The surface covered by this binder is a patch of loops and short strands, bordered by helices, on an Rrf2 family transcriptional regulator from unclassified Elusimicrobiota. Prolines and leucines give it nonpolar footholds, with arginines and lysines scattered among them. The binder was a helical miniprotein of 81 residues that met the patch mainly through its first and fourth helices, along with the end of the third and the loop after it. All structures and binding outcomes here were predicted by computation, and none was measured.

Target sequence: MRTILKISDAAAIALHAVDLLGKAPRRPQSAAGIARELGVSYNHLSKVMQRLTKAGFVTPLRGPKGGFALAPKTPGAELRRVIEAIEGPLDFSDCLMENKVCGRSGCRFSELLADTNKRLEKLLSQKVSAFVKNR

Starting binder sequence: SRLEDGIEYFRFLSATLDDEELAEAFERALRAYVRSRGPARFARRLRRLFRAFLGDDVYEDEEDEEGVDFFFDIFLEYVLQ

Each variant was made from the baseline, meaning the best design up to that point, and compared with it. The first, L17D, replaced a leucine in binder helix 1 that lay against the target's Arg26. Predicted affinity was essentially unchanged. Asp17 formed a salt bridge with Arg26, while binder Val58 lost touch with that arginine, so the new charge pair may only have offset lost packing. Leu17 stayed.

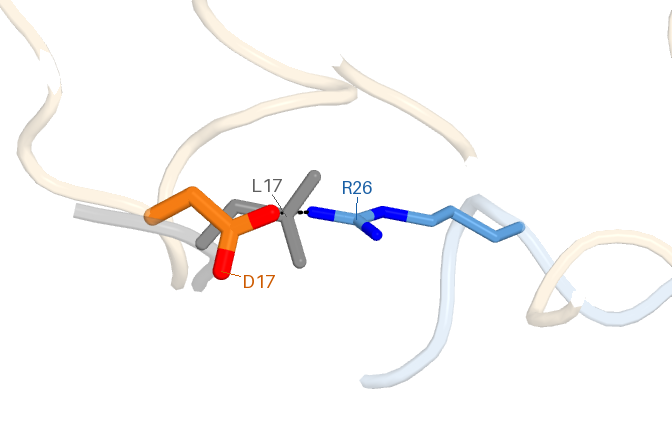
L17D beside target Arg26, with the old side chain in gray, the new one in orange and the target in blue. The close-ups each come from a single predicted structure, whose polar contacts are dashed; only those that persist from model to model count as bonds in the text.

Y78W enlarged the helix 4 tyrosine that rested on target Pro72 and Lys73. This variant was predicted to bind more weakly and was dropped. It could not be placed reliably on the target, so a poor fit of the bulkier indole remained only a guess.

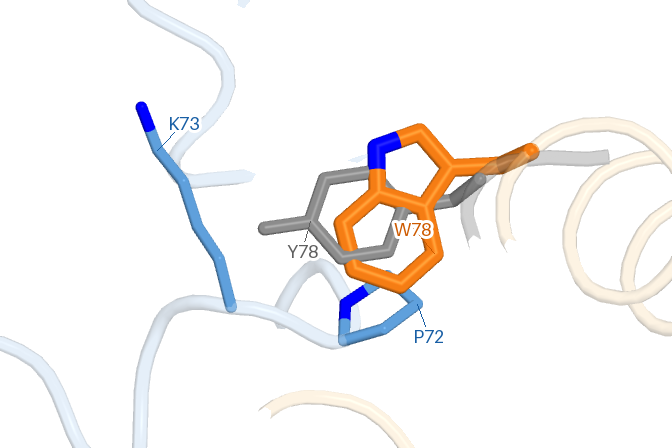
Y78W with target Pro72 and Lys73.

In helix 1, F12S put serine in place of a phenylalanine that sat among target Gly22, Pro25, Leu70, Pro75 and Ser129. Predicted affinity fell sharply, and no dependable binding geometry emerged. A small polar side chain presumably could not fill this largely nonpolar site, and Phe12 was retained.

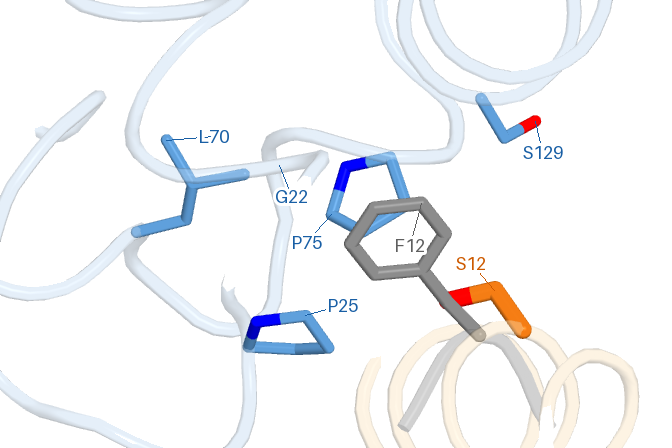
F12S amid target Gly22, Pro25, Leu70, Pro75 and Ser129.

F70Q exchanged another phenylalanine, this one in helix 4 and leaning on target Arg62. The modelled interaction got stronger, and the variant became the baseline. Gln70 packed against target Leu61 and hydrogen-bonded to the backbone of Arg62. An amide can satisfy an exposed backbone group in a way that a phenyl ring cannot, which may explain the gain. Elsewhere, binder Tyr9 picked up packing with target Leu70, and binder Val58 lost its contact with target Arg26.

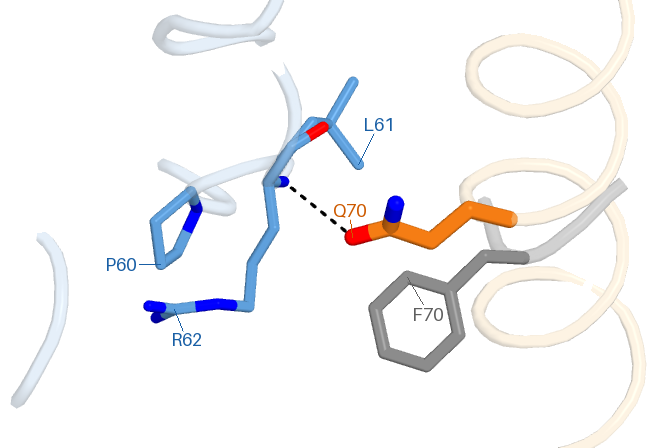
F70Q alongside target Pro60, Leu61 and Arg62.

F12I substituted a branched aliphatic residue for Phe12, which in this baseline reached target Val132 as well as its earlier partners. The mutation was expected to hurt and was not kept. Ile12 still touched target Gly22, Pro75 and Ser129, but no longer Pro25, Leu70 or Val132. Hydrophobicity alone seemed insufficient without the reach and flat face of the ring.

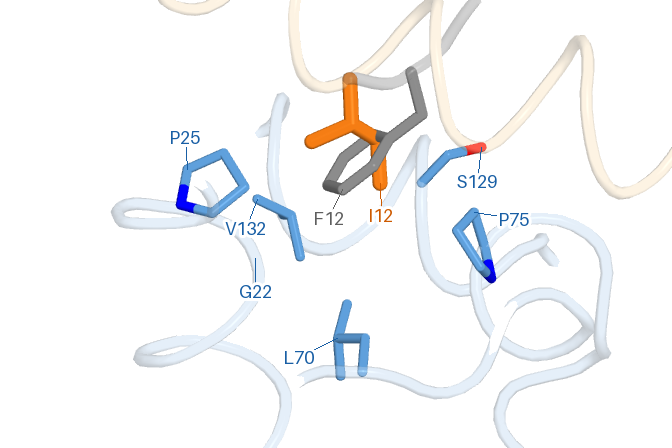
F12I with target Gly22, Pro25, Leu70, Pro75, Ser129 and Val132.

S14T added a methyl group to a helix 1 serine that had no consistent contact with the target. Predicted binding stayed about the same, and the baseline stood. Thr14 did not engage the target either, which probably accounted for the indifference. Binder Phe71 gained a contact with target Pro72, while binder Asp57 lost its salt bridge to target Arg26.

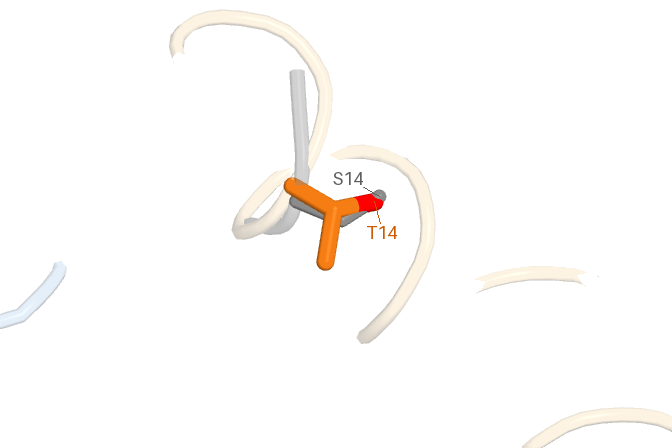
S14T, with no target residue near enough to be drawn.

E8R reversed the charge of a helix 1 glutamate that touched target Gly76 and formed a salt bridge with target Lys127. The result was expected to be a much weaker binder and was discarded. Its position on the target was uncertain, but replacing an attraction to Lys127 with a repulsion was a plausible cause.

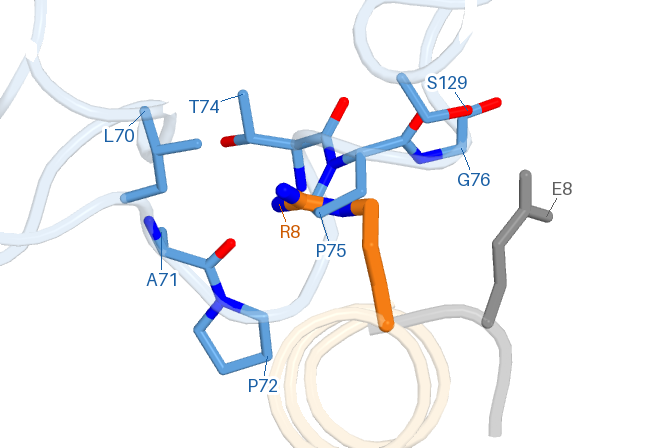
E8R overlaid on the baseline pose, near target Leu70, Pro72, Pro75, Gly76 and Ser129.

F12K placed a lysine where the binder's phenyl ring had nestled between target Pro25, Leu70, Pro75 and their neighbours. The modelled interaction became far weaker, with no trustworthy pose, and Phe12 again stayed. Losing the ring and bringing a charge into nonpolar surroundings were both likely to be costly.

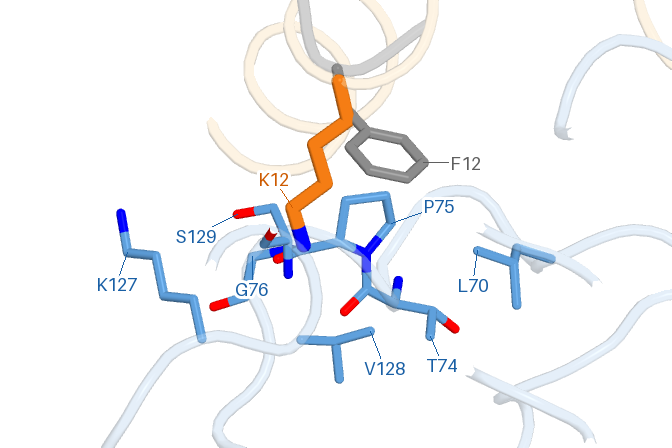
F12K overlaid on the baseline pose, near target Leu70, Pro75, Lys127 and Ser129.

E63D shortened an acidic side chain at the start of helix 4 that lay against target Pro64. Predicted affinity hardly moved, so Glu63 remained. Asp63 touched both Pro64 and Lys65 of the target, while the salt bridge from binder Asp57 to target Arg26 disappeared. Either length of acid appeared acceptable beside this loop.

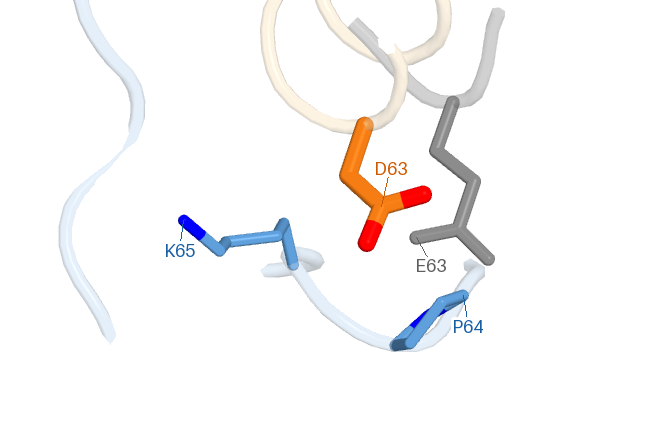
E63D next to target Pro64 and Lys65.

Y9L swapped out the helix 1 tyrosine that stretched across target Leu70, Ala71, Pro72 and Pro75. This variant was predicted to bind much more weakly and was set aside. No well-defined complex was available to inspect, but aromatic rings stack favorably on prolines, and leucine probably could not reproduce that fit.

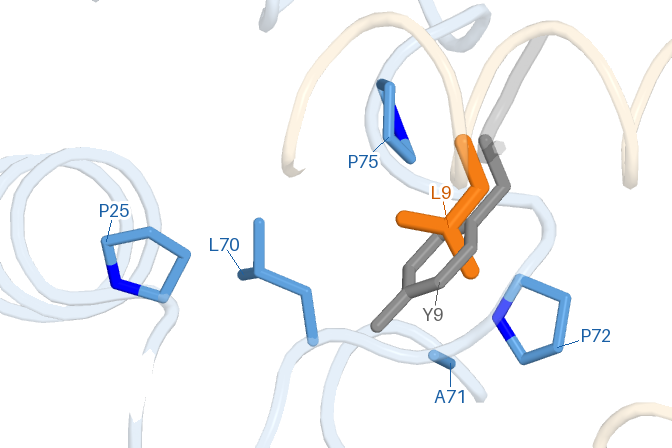
Y9L with target Pro25, Leu70, Ala71, Pro72 and Pro75.

G67L gave a side chain to a helix 4 glycine that only grazed target Leu61. Predicted affinity rose, and the mutation joined F70Q in the baseline. Leu67 packed against target Pro28, Leu61 and Lys65. Nearby, binder Gln70, Phe71 and Ile74 gained contacts with target Arg62, Pro28 and Pro72, respectively. The leucine apparently filled vacant space, and replacing a flexible glycine may also have steadied the helix.

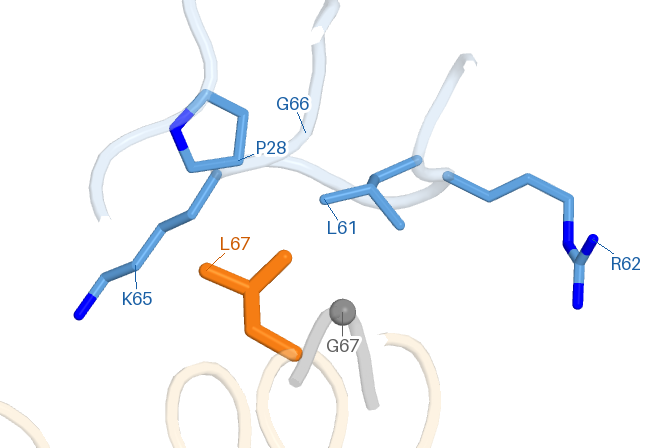
G67L among target Pro28, Leu61, Arg62, Lys65 and Gly66.

D5M+L13N altered two residues of helix 1, where Asp5 touched target Lys73 and Leu13 lay on target Pro25 and Arg26. The pair was expected to hurt badly and was not carried forward. No reliable arrangement of the two chains was found. Loss of the leucine's nonpolar packing could have been responsible, as could removal of an acid near a lysine, but the two effects could not be separated.

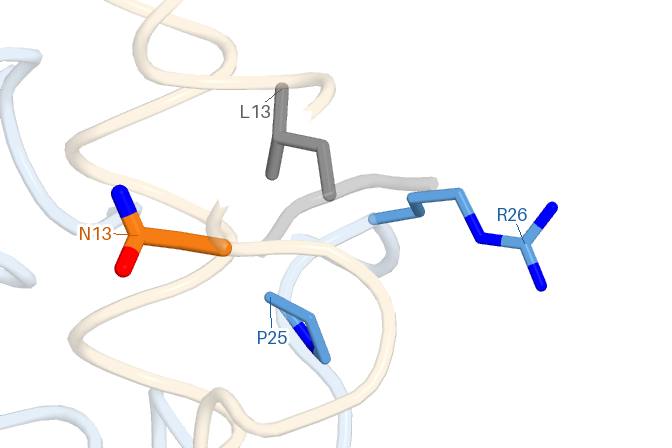
L13N overlaid on the baseline pose, beside target Pro25 and Arg26.

F12M+E63S combined a methionine in the Phe12 site, around target Pro25, Leu70 and Pro75, with a serine in place of Glu63, which by then touched target Pro64 and Lys65. Predicted affinity dropped steeply, the binding mode was unresolved, and the baseline was kept. The other substitutions of Phe12 made the missing ring the likelier cause, although neither mutation was tried alone.

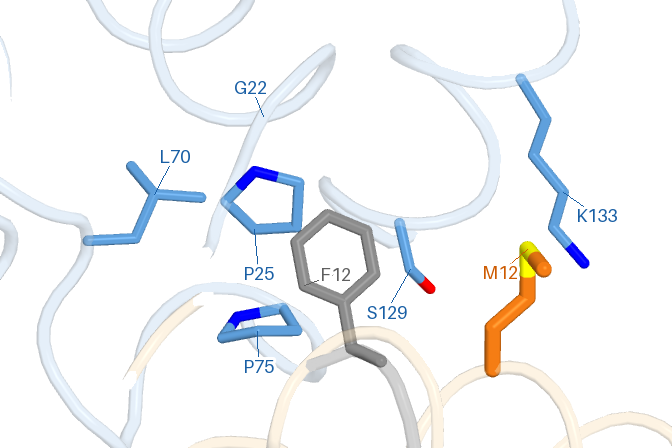
F12M overlaid on the baseline pose, with target Gly22, Pro25, Leu70, Pro75 and Ser129.

T16D+L54F changed Thr16 in helix 1, which at this stage had no persistent target contact, and Leu54 in helix 3, which packed against target Arg26 and hydrogen-bonded to it through its own backbone. The variant was predicted to bind more tightly, and both mutations entered the baseline. Asp16 formed a salt bridge with Arg26, while Phe54 kept the packing without the hydrogen bond. An acid and an aromatic ring are both good partners for arginine, so either or both may have contributed.

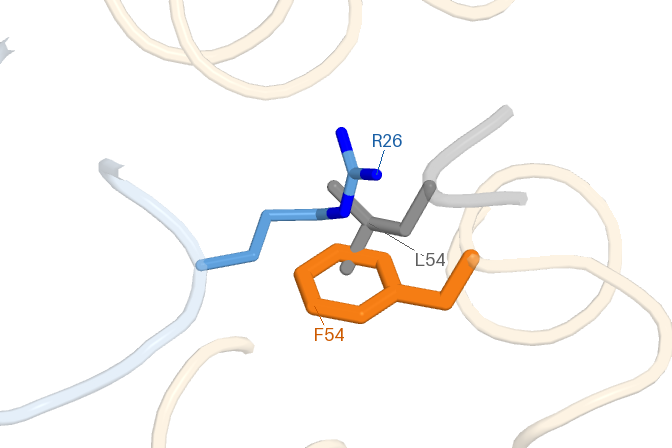
L54F beside target Arg26.

D64H replaced a helix 4 aspartate that formed a salt bridge with target Lys65. The modelled interaction was about as strong as before, and Asp64 was left in place. His64 hydrogen-bonded to Lys65 and packed against it, perhaps compensating for the lost charge pair. Binder Tyr9 also gained a hydrogen bond to the backbone of target Leu70, and binder Glu8 lost contact with target Gly76.

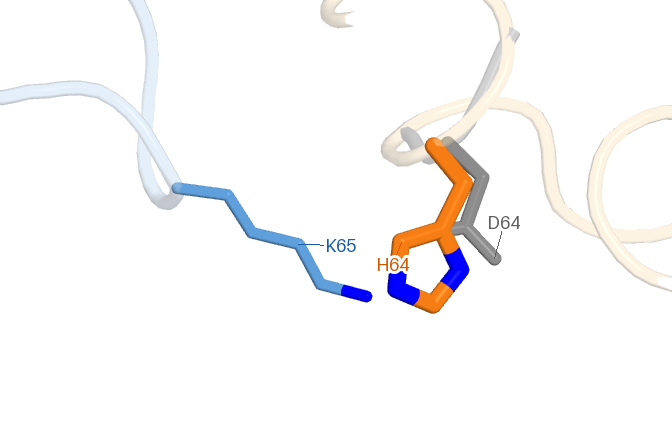
D64H next to target Lys65.

F53A trimmed a helix 3 phenylalanine that had no stable contact with the target in this baseline. The mutation was expected to help and was kept. The backbone of Ala53 hydrogen-bonded to target Arg26, as that of Phe53 had in the starting design. Removing a bulky ring next to Phe54 may have let the helix end settle against the arginine, though the contacts alone did not establish this.

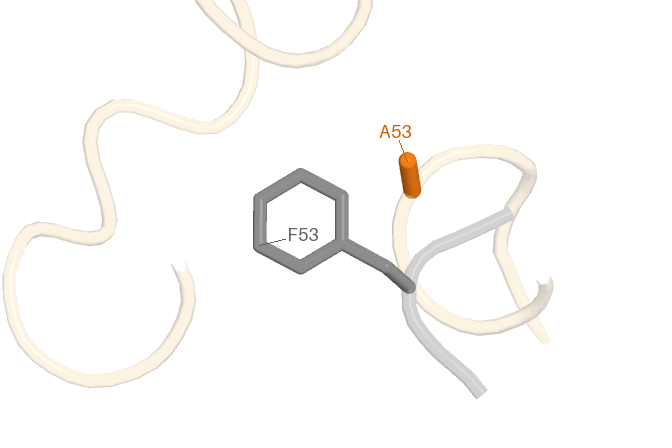
F53A, with no target residue close enough to be shown.

The best design overall therefore carried T16D+F53A+L54F+G67L+F70Q. It was predicted to bind far more tightly than the starting design, with a confidently modelled interface.

Final binder sequence: SRLEDGIEYFRFLSADLDDEELAEAFERALRAYVRSRGPARFARRLRRLFRAAFGDDVYEDEEDEELVDQFFDIFLEYVLQ

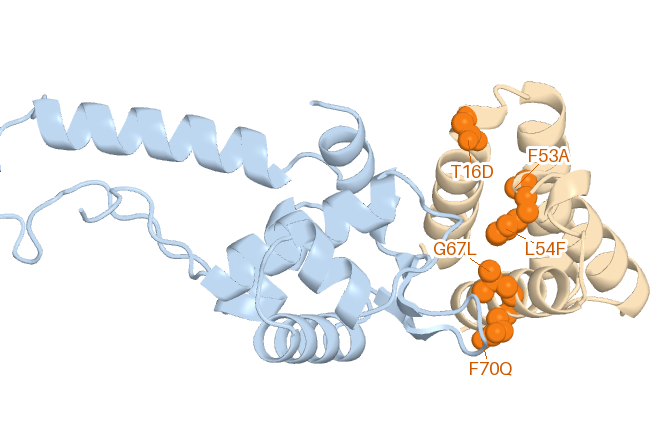
The final complex, with the target in pale blue, the binder in pale orange and the side chains that differ from the start as orange spheres.

Taken together, the predictions favored a binder whose first helix presented aromatic rings to the target's proline-rich surface: Phe12 among target Pro25, Leu70 and Pro75, and Tyr9 across target Pro72 and Pro75, with an acidic Glu8 facing target Lys127. Around target Arg26 they favored a mixed set of binder partners, with charge from Asp16, packing from Leu13 and Phe54, and a backbone hydrogen bond from a small Ala53. On helix 4 they preferred a hydrophobic Leu67 against target Pro28 and Leu61, a polar Gln70 at the backbone of target Arg62, and tyrosine over tryptophan at position 78. Binder Phe71 and Ile74 added nonpolar packing but were never varied.

The single substitutions tried at binder positions 14, 17, 63 and 64 made little predicted difference. The changes to avoid, by these predictions, were removing the ring at position 9 or 12, putting a positive charge at position 8, and making the paired mutation D5M+L13N.